The target is an Rrf2 family transcriptional regulator from an unclassified member of the Chloroflexota. The binding site combines its N-terminal segment with a loop and helix farther along the chain.

Target sequence: MRISTKGEYGIRAMLDLAHHYGEGYIQSSDIAERHQIPENYLCQLLITLRKAGLIRSRRGPQGGHMLSRPPEQISMAAVVIALEGPVAPMSCAQEGIVHDCHLGEACAVREVWLQITEATEKILEETSFRSLLQREKEGLAIRN

Starting design, a 75-residue minibinder: GSEEEYDRQERALLELMNRAERRYKADPEAARRSPEDRALARALVRFLPGDTELGNLVRKLLAFYENGDDSFFQF

Predicted starting complex, target first:
Amino acid sequence: MRISTKGEYGIRAMLDLAHHYGEGYIQSSDIAERHQIPENYLCQLLITLRKAGLIRSRRGPQGGHMLSRPPEQISMAAVVIALEGPVAPMSCAQEGIVHDCHLGEACAVREVWLQITEATEKILEETSFRSLLQREKEGLAIRN
Amino acid sequence: GSEEEYDRQERALLELMNRAERRYKADPEAARRSPEDRALARALVRFLPGDTELGNLVRKLLAFYENGDDSFFQF
């Protein structure tokens, strides 16, 4: 599985909001500057995240964006699915995609890809933004 | 591979968008007069499909360089 630039930047935006959780609404321009994300692109990502229910947004001088719930209640899976769609190493292993493989219904290889998909989803579901913040504080932040 | 080429094009576009946003904020007329950025935007359009978010953005940015349409900066 590969995370696109969209996914990478969306996760960075969510981490920024998680880091500032409890500080009120955060402006997109501040997020964009901190993380070197073009603000137009960031604003589109934030709309997607808001539609997925992961952030709240407010207009006005005290407006901006914030997590819709505490970082411990937001999984990495929720963000990845909102930005990338279903998680799978191959198209035939994606939930809701069937019979795209020329090997057909009895594909033993497909069974292995389904197991990999399931394992990946579990890891993402068990990883909260609180745990991501903790890993970052332990001095192993992955920089772009 | 084609995946590595797409990643390179994405990074190039994101760098162009960052540069364009900074220059537009400082001086919109001067930002438009960048032949190098115009040429880069035109090249990137060929590799980024119009039904993607980045493909839509590069087309708006190209319209800025070609026609003075600043819709890219109005979000």
């Amino acid at each position: 599985m590969r995370i696109s630039t969209k996914g990478e930047y969306g996760i960075r935006a969510m981490l920024d909001l998680a880091h500032h959780y409890g500080e009120g609404y955060i402006q997109s321009s501040d997020i964009a500057e901190r993380h070197q994300i073009p603000e137009n692109y960031l604003c589109q990502l934030l709309i997607t995240l808001r539609k997925a229910g992961l952030i709240r947004s407010r207009r006005g001088p005290q407006g901006g964006h914030m997590l819709s719930r505490p970082p411990e209640q937001i999984s990495m899976a929720a963000v990845v699915i909102a930005l990338e769609g279903p998680v799978a190493p191959m198209s035939c292993a994606q939930e809701g995609i069937v019979h795209d493989c020329h090997l057909g219904e009895a594909c033993a290889v497909r069974e292995v890809w389904l197991q990999i998909t399931e394992a990946t989803e579990k890891i993402l579901e068990e990883t909260s933004f609180r745990s991501l913040l903790q890993r970052e504080k332990e001095g192993l932040a992955i920089r772009n | 591979g084609s995946e590595e080429e797409y990643d390179r094009q994405e990074r190039a576009l994101l760098e162009l968008m960052n540069r364009a946003e900074r220059r537009y904020k400082a001086d919109p007329e001067a930002a438009r007069r960048s032949p190098e950025d115009r040429a880069l935007a035109r090249a990137l359009v060929r590799f980024l499909p119009g039904d993607t978010e980045l493909g839509n953005l590069v087309r708006k940015l190209l319209a800025f360089y070609e026609n003075g349409d600043d819709s890219f900066f109005q979000f």

In the starting complex, binder helix 1 runs from target R2, past T5 and Y9, to the stretch from Q36 to Y41. Binder helix 4 meets target K6, Y41 and Q44, and the binder's C-terminal loop rests against target E39, N40 and C43. All structures and binding outcomes here are computed, not measured. Each mutant is made from the best design so far, the incumbent, and compared with it.

The first mutant changes E to F at position 3, with little predicted consequence for complex formation. Binder E3, near the start of helix 1, lies against target R2 and forms a salt bridge with it, whereas the phenylalanine only grazes that arginine. This charge pair appears to add little, and the starting design remains the incumbent.

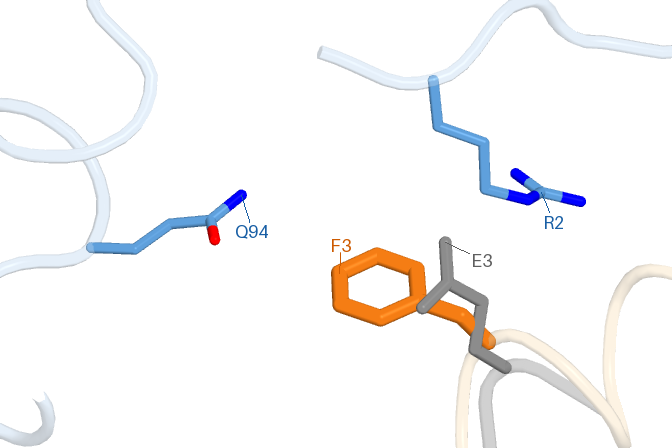
E to F at binder position 3 near target R2 and Q94, with the old side chain in gray, the new one in orange and target residues in blue. Here and below, any dashes link polar atoms that lie close in one sampled model; the description keeps to bonds found in a majority of the models.

With L to R at position 57, predicted binding worsens sharply. Binder L57, in helix 4, sits against target Y41 and Q44, while the arginine mutant has no reliable placement on the target. A long, charged side chain is probably a poor substitute for a nonpolar one covering the tyrosine ring.

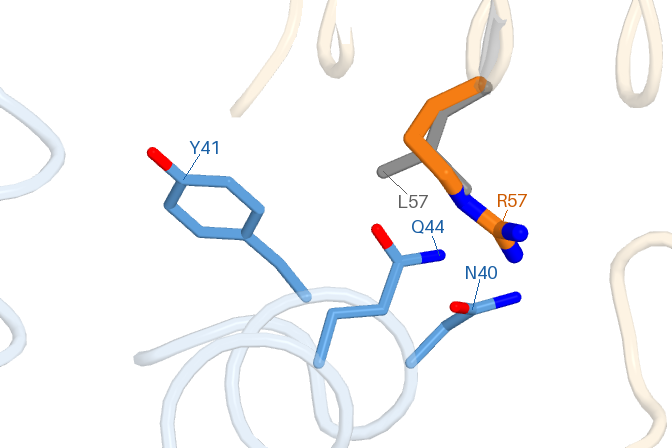
L to R at position 57, overlaid on the incumbent's pose, with target N40, Y41 and Q44.

For E to D at position 10 together with F to L at position 75, the modeled interface is far worse than the incumbent's. Binder E10 in helix 1 hydrogen-bonds to target T5, and the terminal F75 nestles against target E39, N40 and C43. The mutant's binding mode is uncertain. Aspartate may be too short to reach T5, and leucine lacks the flat ring of phenylalanine, but the two effects cannot be separated.

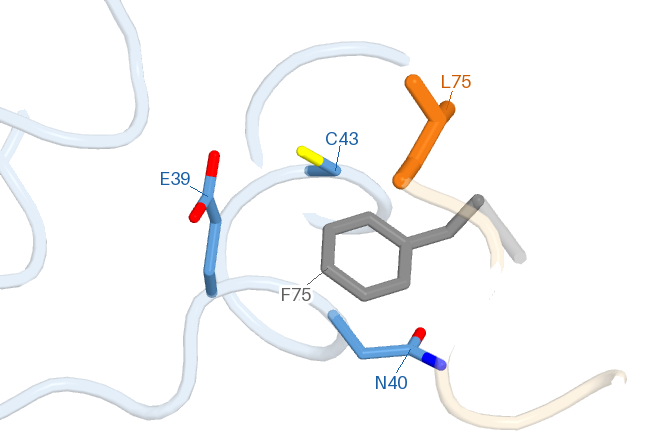
F to L at position 75, overlaid on the incumbent's pose, with target E39, N40 and C43.

Given E to Y at position 10 and F to W at position 75, binding is expected to be greatly diminished. Bulkier residues now replace those serving target T5 and the patch around C43, and no dependable complex emerges. Crowding at either position is a possible cause.

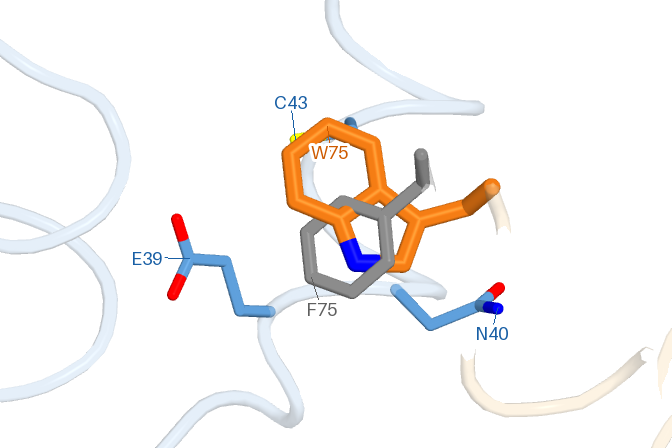
F to W at position 75, with target E39, N40 and C43.

The mutant with N to V at position 18 is predicted to be a stronger binder than the incumbent. Binder N18, in helix 1, hydrogen-bonds to the backbone of target Q36 and touches P38. Valine gives up that bond and lies against both I37 and P38. This target loop seems to reward nonpolar contact more than a hydrogen bond that must compete with water. V18 is carried forward.

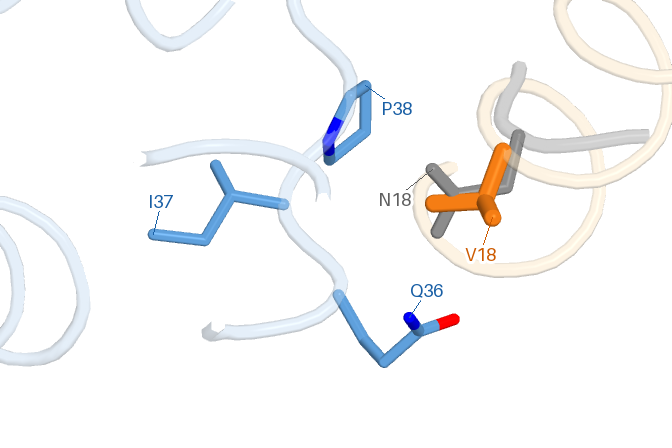
N to V at position 18, with target Q36, I37 and P38.

The predicted consequence of F to H at position 75 is a large loss of binding. Histidine meets the same target residues as phenylalanine, E39, N40 and C43, so the contacts alone do not explain the result. Its smaller, more polar ring may fill the site less well and cost more to remove from water.

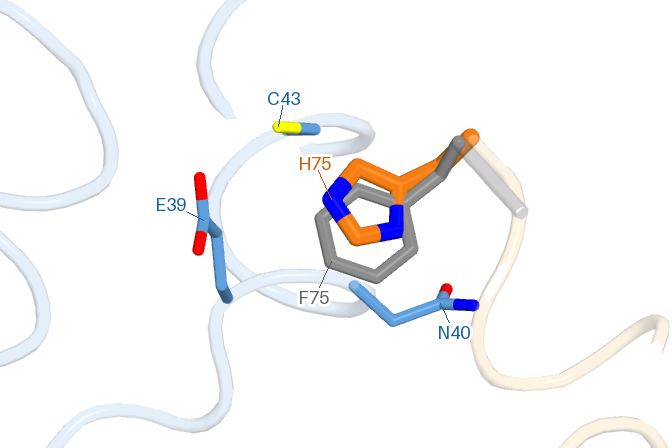
F to H at position 75, with target E39, N40 and C43.

With R to G at position 11 and L to I at position 14, both in helix 1, computed binding worsens. Glycine removes the salt bridge from binder R11 to target E8 and makes no lasting contact of its own. Isoleucine keeps the leucine's partners, target T5, Y9, P38 and Y41, but binder V18 loses touch with target I37. The missing salt bridge, a helix loosened by glycine or the altered branching at position 14 could each contribute.

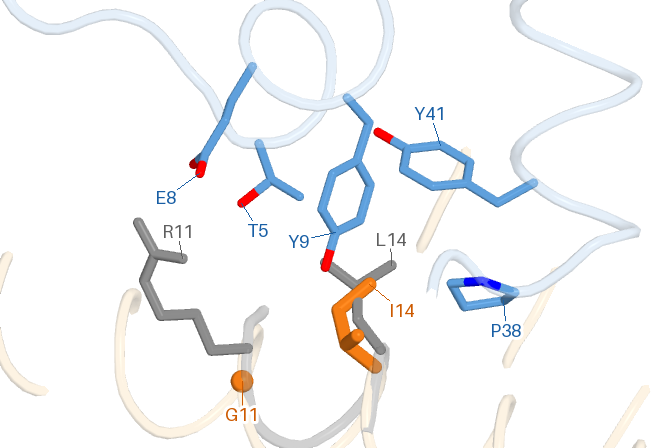
R to G at position 11 and L to I at position 14, with target T5, E8, Y9, P38 and Y41.

The modeled interface for F to S at position 75 is much poorer than that of the incumbent. Where phenylalanine covers target E39, N40 and C43, serine offers only a small polar group, and the binder can no longer be placed with confidence. Together with the histidine result, this suggests that the position needs a sizable nonpolar surface.

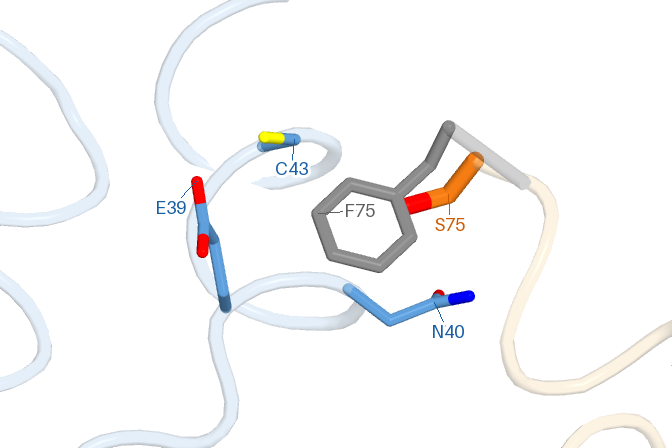
F to S at position 75, with target E39, N40 and C43.

Given D to E at position 7 and E to M at position 53, expected binding is essentially unaltered. In helix 1, the longer E7 keeps the salt bridge to target R2 and adds packing against it. In helix 4, M53 trades a salt bridge with target K6 for contact with Y41, Q44 and L45. The mutations may each be neutral or may offset one another, and neither is kept.

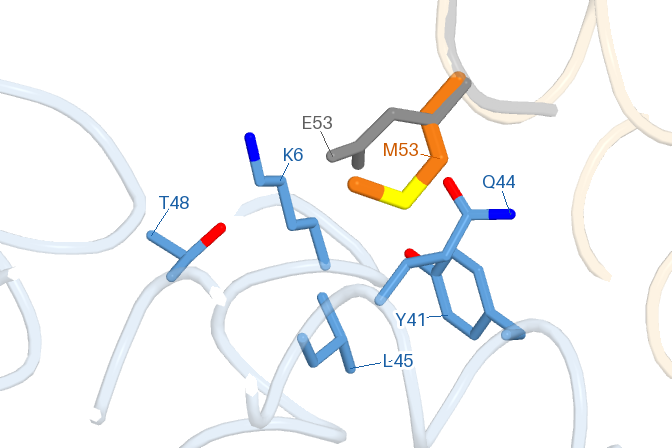
E to M at position 53, with target K6, Y41, Q44, L45 and T48.

The mutant with L to F at position 57 is predicted to bind about as strongly as the incumbent. The leucine now lies against target N40 and Y41, and phenylalanine retains both while also reaching Q44. There is apparently room for a ring, but the wider contact brings no clear benefit, so L57 stays.

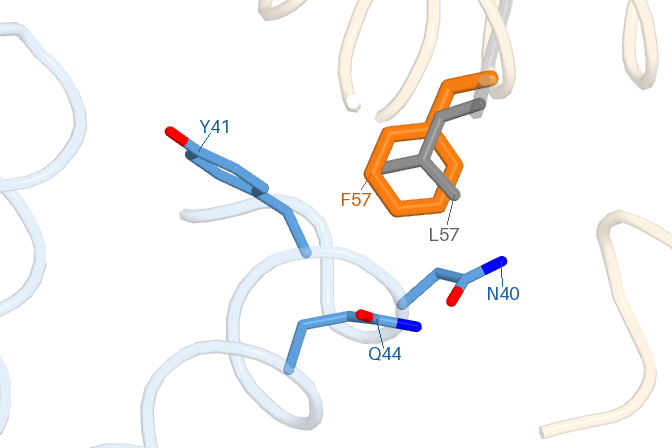
L to F at position 57, with target N40, Y41 and Q44.

Combining P to K at position 49 with F to Y at position 72 gives a predicted gain in complex formation. Both positions lie in binder loops, and neither proline nor lysine at 49 engages the target consistently. F72 in the incumbent makes a backbone hydrogen bond to target N40, which Y72 keeps while also packing against that residue. A closer fit at N40 could explain the gain, as could an indirect effect of replacing the proline. Both mutations are carried forward.

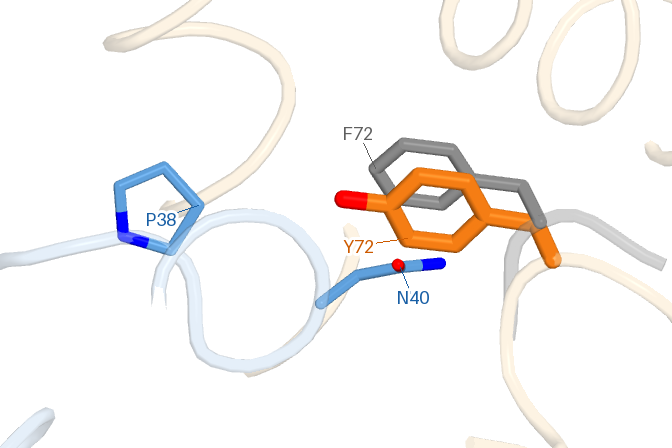
F to Y at position 72, with target P38 and N40.

With E to F at position 21, predicted binding falls steeply. Binder E21, in helix 1, lies against target P38 and E39 and hydrogen-bonds to the backbone of E39 and N40. These residues begin a target helix, where exposed backbone NH groups are natural partners for a carboxylate. Phenylalanine cannot accept those bonds, which may be why the mutant has no well-defined bound position.

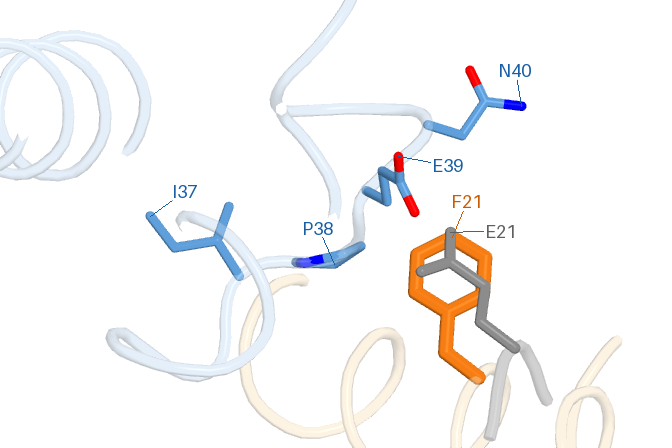
E to F at position 21, overlaid on the incumbent's pose, with target I37, P38, E39 and N40.

For E to S at position 21 with L to I at position 57, the computed interface is far worse than the incumbent's. No trustworthy arrangement of the two chains results. Serine can form hydrogen bonds, but it is uncharged and probably too short to reach the backbone of target E39 and N40. Isoleucine may also disturb the fit that binder L57 has with target N40 and Y41.

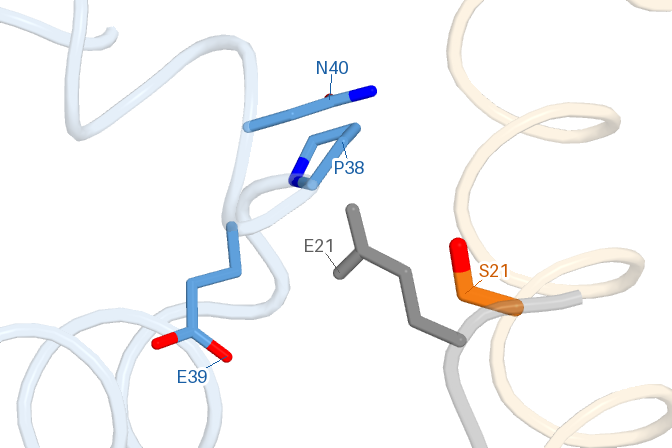
E to S at position 21, with target P38, E39 and N40.

Given L to Y at position 57, binding is expected to improve. Tyrosine rests on target N40 and Y41, as leucine does, while binder L54 loses its contact with Y41, so the contacts offer no direct explanation. Since phenylalanine made little difference in an earlier incumbent, a ring with a polar tip may suit this partly polar surface. Y57 is carried forward.

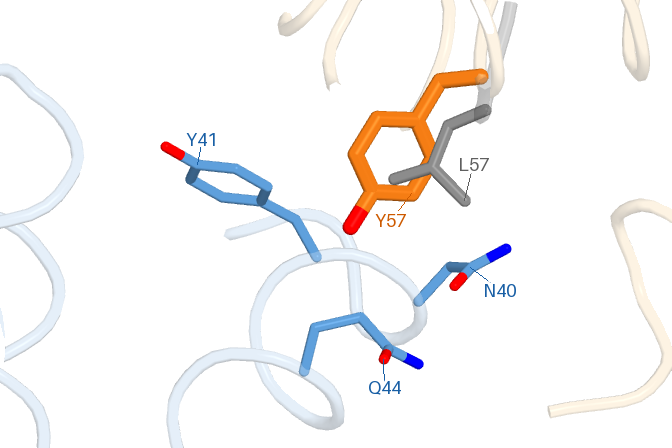
L to Y at position 57, with target N40, Y41 and Q44.

The mutant with E to Y at position 21 is predicted to be much the weaker binder. The glutamate that bonds to the backbone of target E39 and N40 is gone, and the complex cannot be modeled reliably. A hydroxyl on a bulky ring appears to be no replacement for the carboxylate.

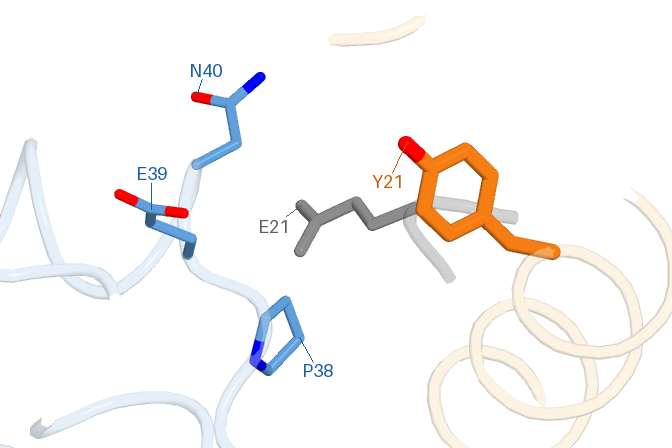
E to Y at position 21, overlaid on the incumbent's pose, with target P38, E39 and N40.

Pairing D to E at position 7 with E to S at position 21 brings a large predicted loss in complex formation. In the incumbent, D7 pairs with target R2 and E21 holds the backbone of target E39 and N40, but the mutant's contacts are too uncertain to assign. Because E7 kept its salt bridge in an earlier mutant, serine is the likelier cause.

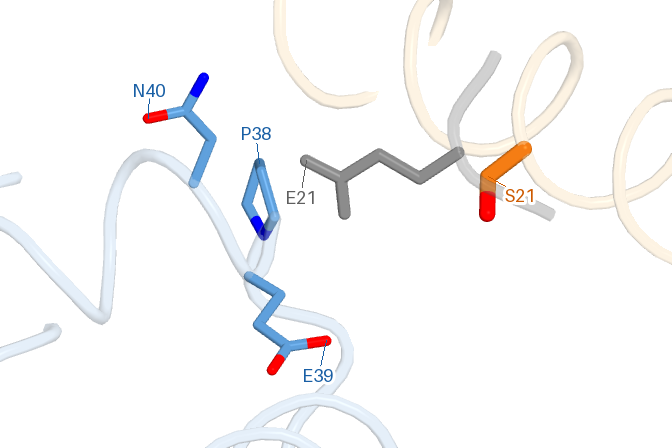
E to S at position 21, overlaid on the incumbent's pose, with target P38, E39 and N40.

With E to Y at position 21 and Y to L at position 57, modeled binding worsens greatly. The mutant removes the backbone-binding glutamate, returns the less favored leucine to the position facing target N40 and Y41, and finds no convincing fit. Tyrosine at 21 is severely unfavorable alone, so it is probably enough to account for the result.

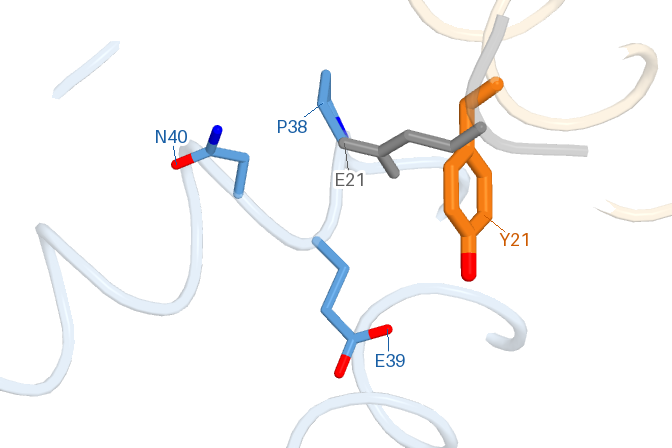
E to Y at position 21, overlaid on the incumbent's pose, with target P38, E39 and N40.

The predicted interface for Y to W at position 57 is about as good as the incumbent's. Tryptophan keeps the packing against target N40 and Y41, extends to Q44 and adds a hydrogen bond to N40. The cost of accommodating a larger ring may cancel these additions, and Y57 is retained.

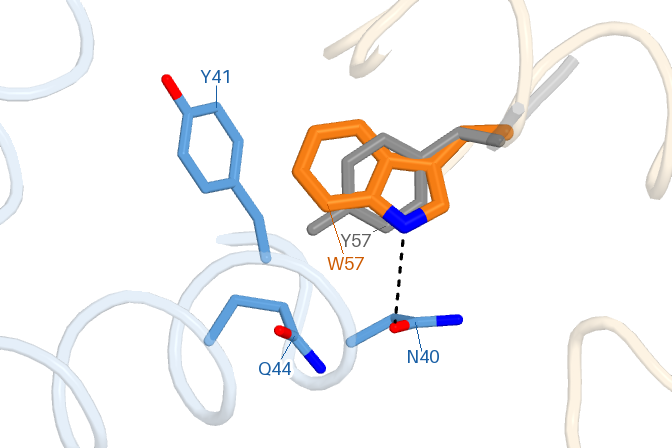
Y to W at position 57, with target N40, Y41 and Q44.

Given M to F at position 17, expected binding is strongly diminished. Both side chains reach target P38 from helix 1. In the mutant, binder L54 also regains contact with target Y41, and binder Y57 gains a hydrogen bond to N40, so the contacts do not account for the loss. A rigid ring may fit beside P38 less well than flexible methionine, which is kept.

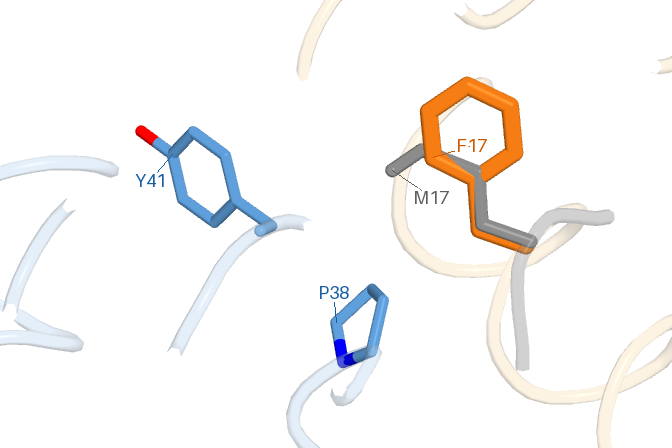
M to F at position 17, with target P38 and Y41.

The best design overall carries N to V at position 18, P to K at position 49, L to Y at position 57 and F to Y at position 72. It is predicted to bind far better than the starting design, and its interface is modeled with confidence.

Final sequence: GSEEEYDRQERALLELMVRAERRYKADPEAARRSPEDRALARALVRFLKGDTELGNYVRKLLAFYENGDDSYFQF

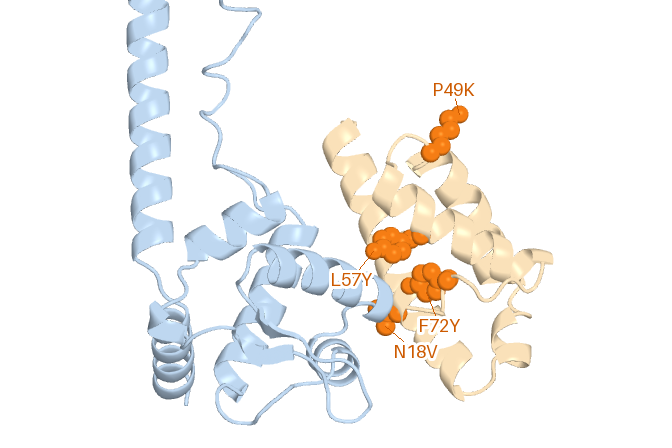
The final complex, with the target in pale blue, the binder in pale orange and side chains that differ from the starting design as orange spheres.

The predictions favor a binder that surrounds target P38 to Y41 with a helix, a second helical contact and a terminal loop. The clearest preferences are glutamate at binder position 21, bonding to the backbone of target E39 and N40, and phenylalanine at 75, covering E39, N40 and C43. Around target P38 they favor nonpolar, nonaromatic side chains: methionine at 17 and valine at 18, alongside leucine at 14. Position 57, facing target N40 and Y41, accepts leucine or an aromatic residue, with tyrosine preferred to leucine and tryptophan about equal to tyrosine. Tyrosine at 72, beside target N40, is favored in combination with lysine at 49.

Toward the target's N terminus, the best design keeps D7 against target R2 and E10 against target T5, along with R11, although none is tested alone. The charge pair made by binder E3 appears dispensable. The predictions argue against replacing E21, against histidine or serine at 75, against arginine at 57 and against phenylalanine at 17. Added contacts often bring no predicted gain on this target, and matching each side chain's shape and polarity to its patch appears to matter more.